# Designing a minibinder against a Bacillota cupin domain-containing protein

Target sequence: MNIDRIPPESFSTKYHSHSQQEEFFLVLSGNGTVRLNDESYPVAEGDFFAKPSRQNIAHTIYNSSDTDLIILDIGTIEQEDTCYYPDEDMYLLKSNGQRRIISGSDFNNEWTTEPNADEAGDTL

Starting binder sequence: QRALIIHGPPPPSTEEEEEELEFLAELLDQIEEAVEELEENDTSERRRRLLELVKEAMELLRKIAGSPHFFLVKRV

Here is the predicted structure of the unmutated complex.
Amino acid sequence: MNIDRIPPESFSTKYHSHSQQEEFFLVLSGNGTVRLNDESYPVAEGDFFAKPSRQNIAHTIYNSSDTDLIILDIGTIEQEDTCYYPDEDMYLLKSNGQRRIISGSDFNNEWTTEPNADEAGDTL
Amino acid sequence: QRALIIHGPPPPSTEEEEEELEFLAELLDQIEEAVEELEENDTSERRRRLLELVKEAMELLRKIAGSPHFFLVKRV
């Protein structure tokens, strides 16, 4: 549980999603814009938004005003969670207290767990 | 006092779902009060109460809307 202060002309976080973590946000003071699934929604004092897990819905909050934006931020604690950052194509993998970062460009879709797959790979 | 906006499935429309939205609005008012109390005096009991209220609100949102993409609730 955190109370986040977002200064004028600032983002809360990079635009990202969670595979497991559920999040709840309540605007305590000020106003801003939430970018949510690539759409923007105005938010103000007393508004809230929440994100269930496993939806691949990315979010970020931007304070376009000239006053601080104060947000109550509550998320579930998950031992396994993948954060995806669509604008950067970056993955943050959280597992058993370990954190690893990988670029989307590092995935190898040609690798296989099949020990005998080399015969298929030789055909042209 | 509050309007539920769901990106995904349409908002609830039955009388039972409307009563659940009214209860959700009450929970959100209690959450705001609990935050004010916590800011005045930060105690473990006040933190626990706030977390319990948020948990109840989230469980109620899931019940009302099933498995939506997200919830956005505006104060009217």

Nothing here is measured in a lab: every structure and every outcome is a computed prediction.

## The binder's second helix and second strand

Problem: The best binder so far, initially the starting one, serves as the template for each mutant. Is predicted binding preserved, improved or reduced following Val54Trp, Pro68His and Lys74Tyr?

Solution: Reduced, with no reliable binding mode found. In the template, binder Val54 sits against target Phe24 and Ile74, where tryptophan may be too bulky. Binder Lys74 forms a salt bridge with target Asp47, which tyrosine cannot do, while Pro68 only grazes the target. No single mutation can be blamed.

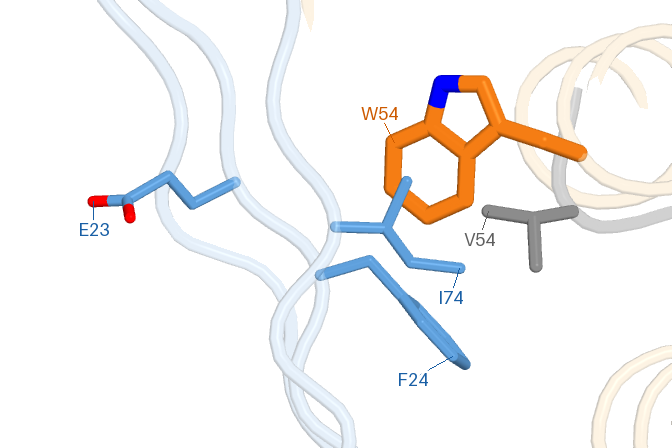
Val54Trp near target Glu23, Phe24 and Ile74, with the old side chain gray, the new one orange and target residues blue. These views use one predicted model apiece and draw its polar contacts as dashes; the description keeps to bonds found in a majority of the models.

Problem: Do Leu51Val, Val54Leu, Met58Phe and Arg75Pro confer improved predicted recognition of the target?

Solution: No, recognition worsens, and the model cannot place the binder with confidence. The first three mutations reshape the helix face covering target Met1, Phe24, Ala50 and Ile74. Proline also lacks the backbone NH with which binder residue 75 probably hydrogen-bonds to target Asp47.

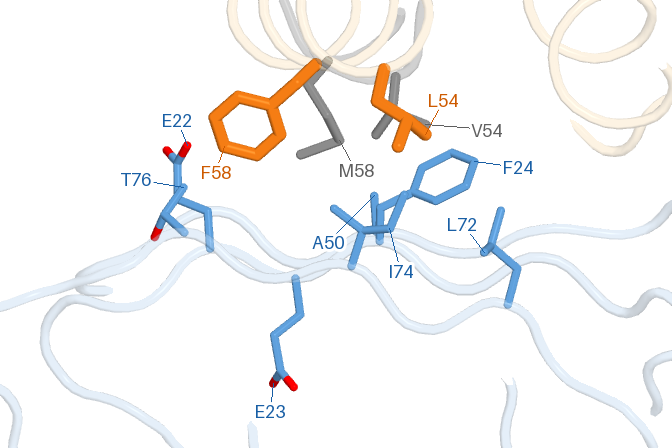
Met58Phe and Val54Leu, laid onto the template's pose, near target Phe24, Ala50 and Ile74.

Problem: Which direction does predicted binding move with His7Val, Arg47Val, Val54Trp and Lys74Tyr?

Solution: Downward, again without a dependable pose. Valine cannot make binder His7's hydrogen bond to target Tyr41, and it has less reach than Arg47 toward target Met1. Trp54 and Tyr74 recur from the first mutant, so suspicion falls on that pair.

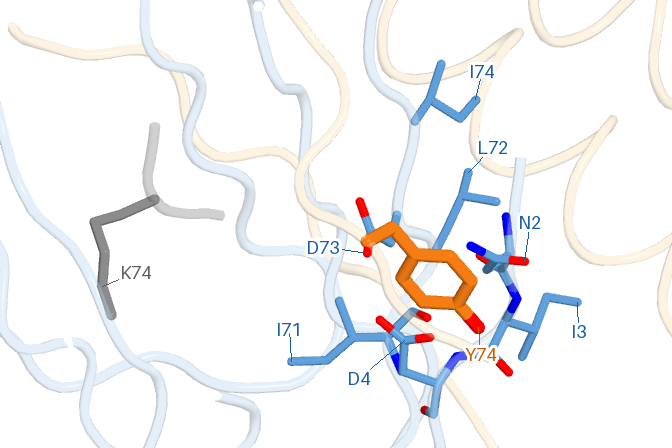
Lys74Tyr, laid onto the template's pose, near target Ile3, Leu72 and Ile74.

## The loop before the second strand

Problem: Is the His69Pro, Phe70Tyr mutant predicted to be a stronger binder than the template?

Solution: Yes, stronger, and it becomes the template. Binder Tyr70 keeps phenylalanine's packing on target Leu36 and Ile57, reaches Asn37 and hydrogen-bonds to Tyr41. Binder Pro69 rests on target Ile57, which histidine only brushed, and may stiffen the loop. Either mutation could account for the gain.

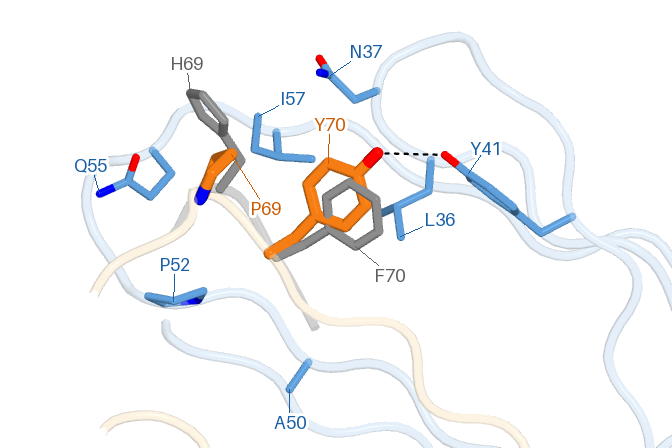
Phe70Tyr and His69Pro near target Leu36, Asn37, Tyr41 and Ile57.

## The first helix and its neighbors

Problem: Is predicted binding preserved, improved or reduced following Leu28Arg?

Solution: Greatly improved, and the mutation is carried forward. Binder Leu28 lay against target Phe48. Arginine keeps that contact, extends to target Gly46 and hydrogen-bonds to its backbone. A long, greasy stem with a polar tip seems to suit this spot, even though binder Leu61 loses contact with target Phe48.

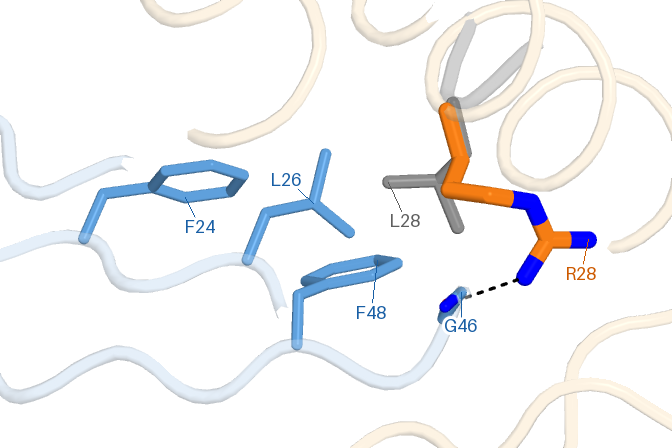
Leu28Arg near target Leu26, Gly46 and Phe48.

Problem: Does Ala34Val confer improved predicted recognition?

Solution: No, recognition worsens, and Ala34 stays. Neither side chain steadily touches the target. Elsewhere, binder Glu39 leaves target Ile3 and binder Leu50 gains target Ile74. Valine suits helices less well than alanine, so the effect may be indirect.

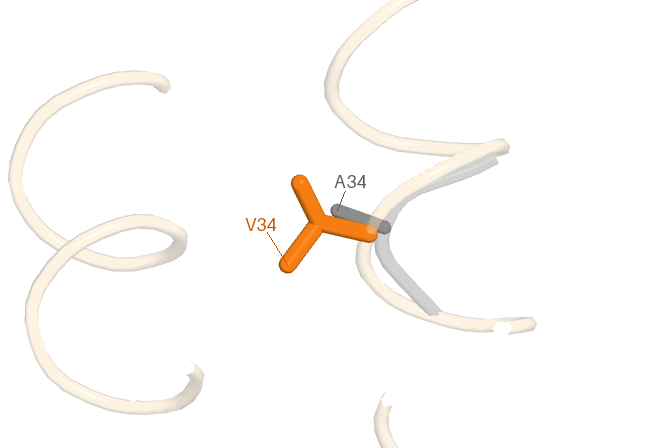
Ala34Val, with no target residue close enough to draw.

Problem: Which direction does predicted binding move with Glu32Asp, Leu50Tyr and Leu72Phe?

Solution: Sharply downward, leaving no trustworthy pose. Binder Leu50 packs against target Met1 and Leu72, and binder Leu72 against target Tyr41 and Phe49. Aromatic rings may overfill these sites. Binder Asp32 also retains the negative charge that sat near target Glu45.

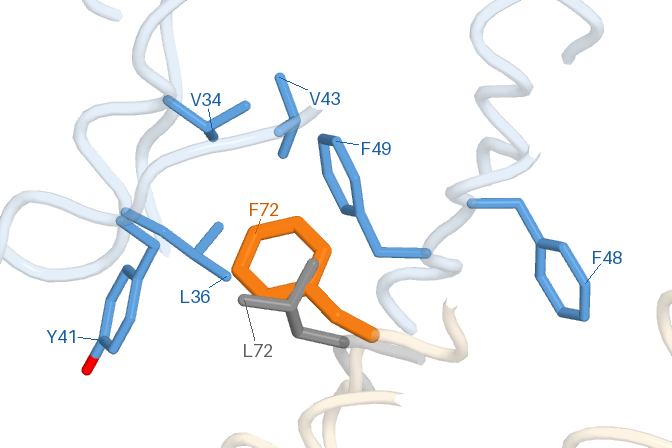
Leu72Phe near target Leu36, Tyr41 and Phe49.

Problem: Is the Glu32Arg, Arg48Glu mutant predicted to be a stronger binder than the template?

Solution: No, much weaker. Binder Arg32 replaces a like-charge approach to target Glu45 with a salt bridge, and binder residue 48 has no lasting target contact either way. The contacts do not explain the loss, but they show that a new salt bridge guarantees nothing.

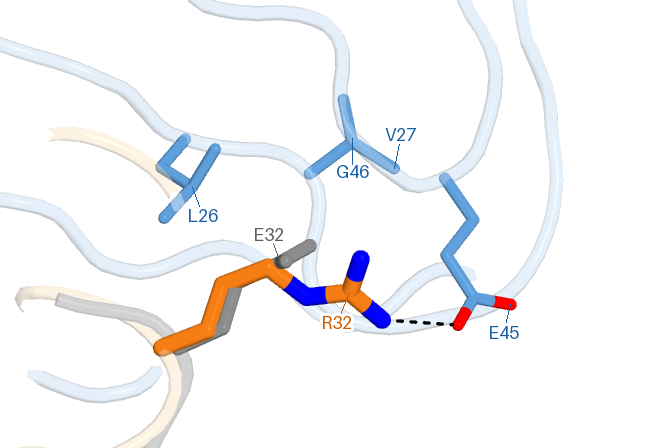
Glu32Arg near target Leu26, Glu45 and Gly46.

Problem: Is predicted binding preserved, improved or reduced following Val35Ala, Glu39Met, Ser67Asn and Val76Asn?

Solution: Improved, and all four enter the template. Binder Met39 touches target Leu28 as well as Ile3, plausibly suiting these hydrocarbon side chains better than glutamate does. Binder Ala35 keeps target Leu28 but gives up Leu72, and binder Glu32 gains target Leu26. In the binder's loops, Asn67 skims target Pro52 and Asn76 makes no steady contact. The credit belongs to the set.

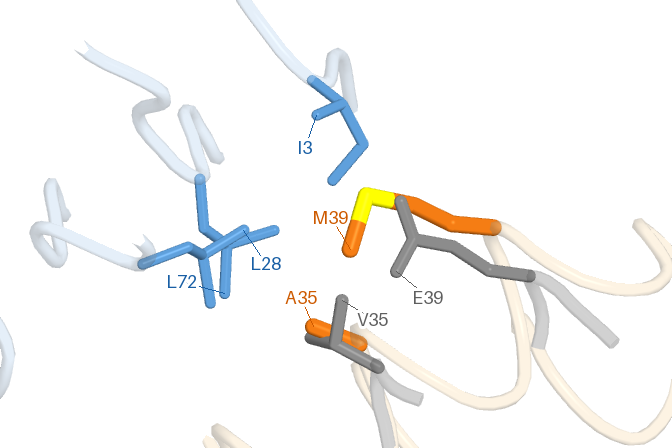
Val35Ala and Glu39Met near target Ile3, Leu28 and Leu72.

## The region around target Tyr41

Problem: Do Leu38Met and Tyr70Gln confer improved predicted recognition?

Solution: No, recognition worsens greatly. Binder Gln70 merely grazes target Ala50, forfeiting tyrosine's packing on Leu36, Asn37 and Ile57 and its hydrogen bond to Tyr41. Binder Met38 gains packing on target Met1 and Ile3, so the missing ring is the likelier cause.

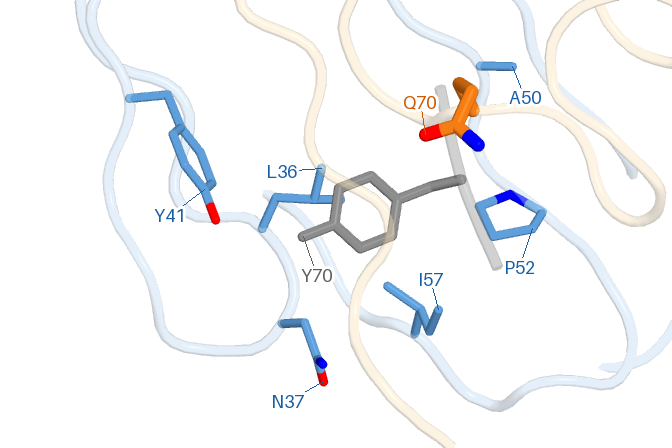
Tyr70Gln near target Leu36, Asn37, Tyr41 and Ile57.

Problem: Which direction does predicted binding move with Leu24Met, Leu51Met, Val54Leu and Pro69Leu?

Solution: Steeply downward. Binder Met24 nearly loses target Phe48, and Met51 loses target Met1. Binder Leu54 and Leu69 keep their partners, but binder Ile31 and Glu32 leave target Leu26, and His7 drops its hydrogen bond to target Tyr41. All four swaps are hydrophobic, which suggests that shape matters too.

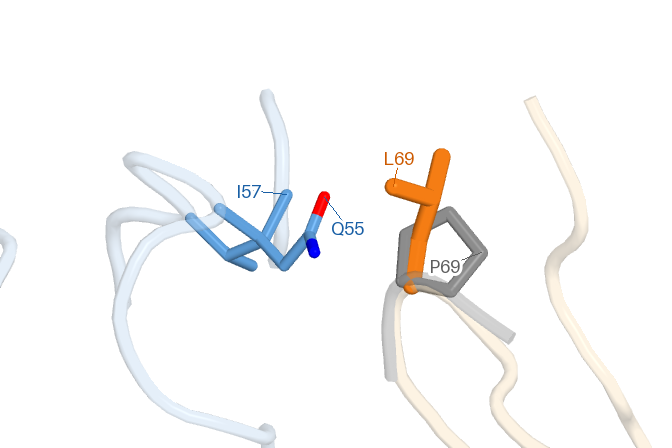
Pro69Leu near target Gln55 and Ile57.

Problem: Is the Gln1Asn, His7Gly, Glu32Arg, Arg75Asn mutant predicted to be a stronger binder than the template?

Solution: No, weaker. Binder Gly7 loses histidine's packing and hydrogen bond with target Tyr41, and may loosen the first strand. Binder Arg32 keeps target Leu26 but forms no salt bridge this time. Binder Asn75 adds a hydrogen bond to the backbone of target Glu45, while residue 1 remains unengaged. The cause cannot be isolated.

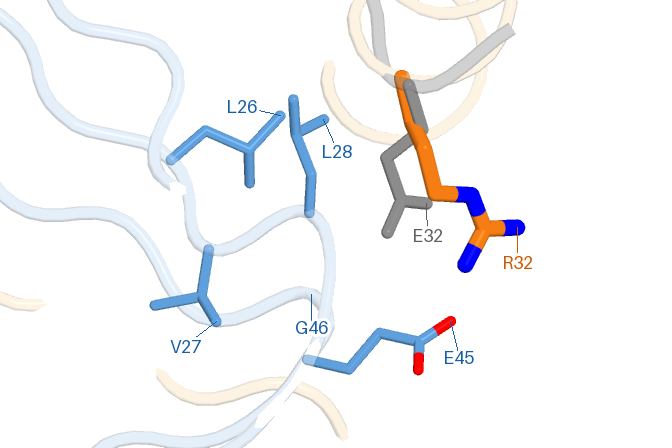
Glu32Arg near target Leu26, Leu28 and Glu45.

## The paired strands and flanking helices

Problem: Is predicted binding preserved, improved or reduced following Leu50Val, Pro68Val and Lys74Gln?

Solution: Roughly preserved, so the template stands. Binder Val50 still reaches target Met1 and Leu72, while Val68 gives up a faint touch on target Pro52. Binder Gln74 loses the salt bridge to target Asp47 but keeps the packing there and the hydrogen bond to Pro42's backbone. The charge looks dispensable, although a new hydrogen bond from binder Arg62 to target Pro52 may compensate.

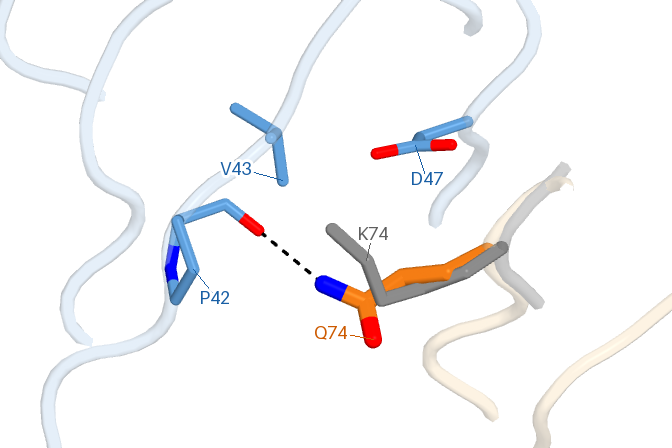
Lys74Gln near target Pro42, Val43 and Asp47.

Problem: Do Arg47Phe and Phe71Leu confer improved predicted recognition?

Solution: No, recognition worsens markedly. Binder Phe47 touches target Met1 just as arginine did. Binder Leu71 keeps the backbone pairing with target Ala50 but loses the ring's contact with Pro52, and neighboring Tyr70 loses its hydrogen bond to target Tyr41. Phe71 may help seat this end of the strand, though Phe47 could also contribute to the loss.

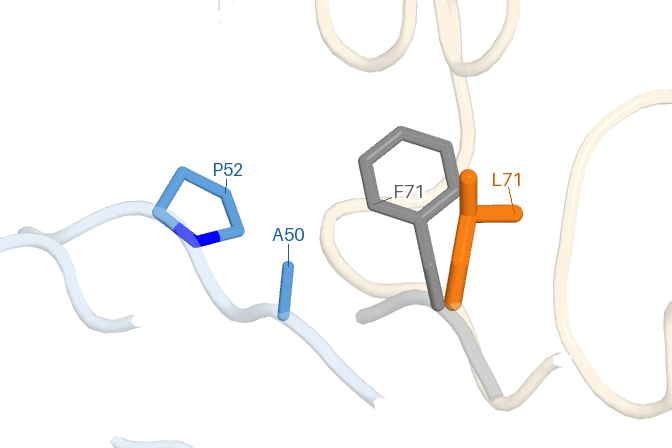
Phe71Leu near target Ala50 and Pro52.

Problem: Which direction does predicted binding move with Glu32Ile, Leu38Ala and Val73Ala?

Solution: Far downward. Binder Ile32 keeps target Leu26 and removes the like-charge approach, while Ala38 loses a marginal contact with target Met1. Binder Ala73 still pairs with and touches target Phe48. Elsewhere, binder Leu51 leaves target Met1 and Tyr70 again loses its hydrogen bond. Trimming two hydrophobic side chains may undermine the binder's own packing.

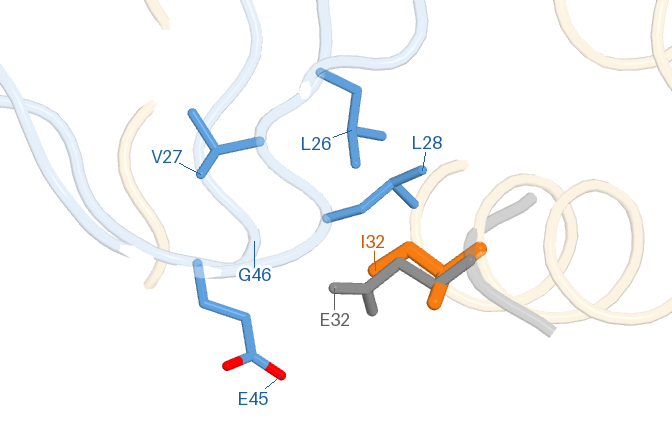
Glu32Ile near target Leu26, Leu28 and Glu45.

Problem: Is the Leu51Ile, Pro68Val mutant predicted to be a stronger binder than the template?

Solution: No, about equivalent, and neither mutation is kept. Binder Ile51 holds target Met1 but loses Ile74, and Val68 only skims target Pro52 and Ser53. Binder His7 and Tyr70 both lose their hydrogen bonds to target Tyr41, so those bonds alone probably do not explain the earlier drops.

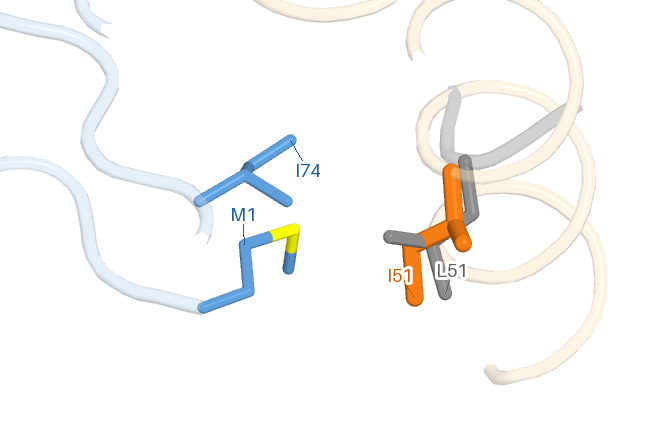
Leu51Ile near target Met1 and Ile74.

Problem: Is predicted binding preserved, improved or reduced following Gly8Pro, Glu36Phe and Arg75Asn?

Solution: Improved, and all three are kept. Binder Phe36 reaches target Leu28, where glutamate had no steady contact, extending the hydrophobic face. Binder Asn75 retains arginine's contacts with target Gly46 and Asp47 and adds a hydrogen bond to Glu45's backbone. Pro8 stays off the target, and binder His7 loses its hydrogen bond. Asn75 also appeared in a mutant predicted to be weaker, so its own contribution is uncertain.

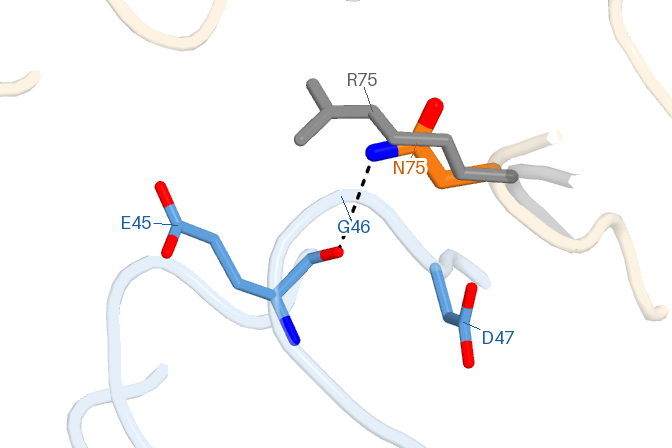
Arg75Asn near target Glu45, Gly46 and Asp47.

## The whole interface

This last template is the best overall, with a confidently modelled interface and far better predicted binding than the start. It carries Gly8Pro, Leu28Arg, Val35Ala, Glu36Phe, Glu39Met, Ser67Asn, His69Pro, Phe70Tyr, Arg75Asn and Val76Asn.

Final binder sequence: QRALIIHPPPPPSTEEEEEELEFLAELRDQIEEAAFELMENDTSERRRRLLELVKEAMELLRKIAGNPPYFLVKNN

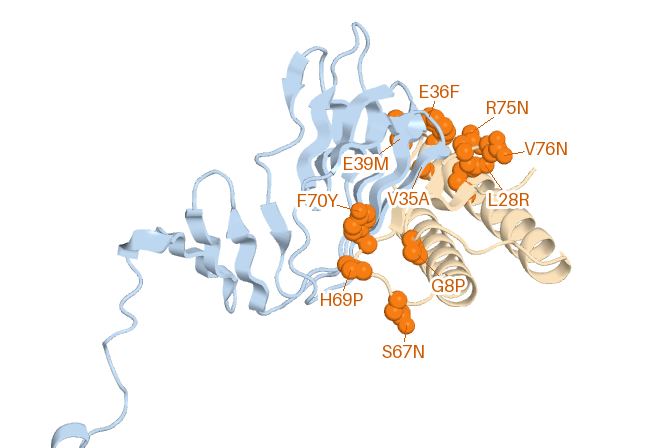
The final complex, with the target pale blue, the binder pale orange and side chains that differ from the start as orange spheres.

The predictions favor a binder strand that pairs with target Ala50 and Phe48 through Phe71 and Val73, followed by polar residues at 74 and 75 that reach the target backbone. They favor aromatic rings at binder positions 70 and 71, with Pro69 beside target Ile57. The clearest single gain is binder Arg28, which lies along target Phe48 and hydrogen-bonds to Gly46.

On the helices, the predictions favor moderately sized hydrophobic side chains at binder positions 24, 50, 51, 54 and 58, covering target Met1, Phe24, Phe48, Leu72 and Ile74. Binder Phe36 and Met39 extend that cover to target Leu28 and Ile3.

The predictions disfavor valine at binder position 34. Mutants that enlarge binder residue 54, put rings at 50, 58 or 72, or replace Glu32 also fare worse, although these changes always come with others.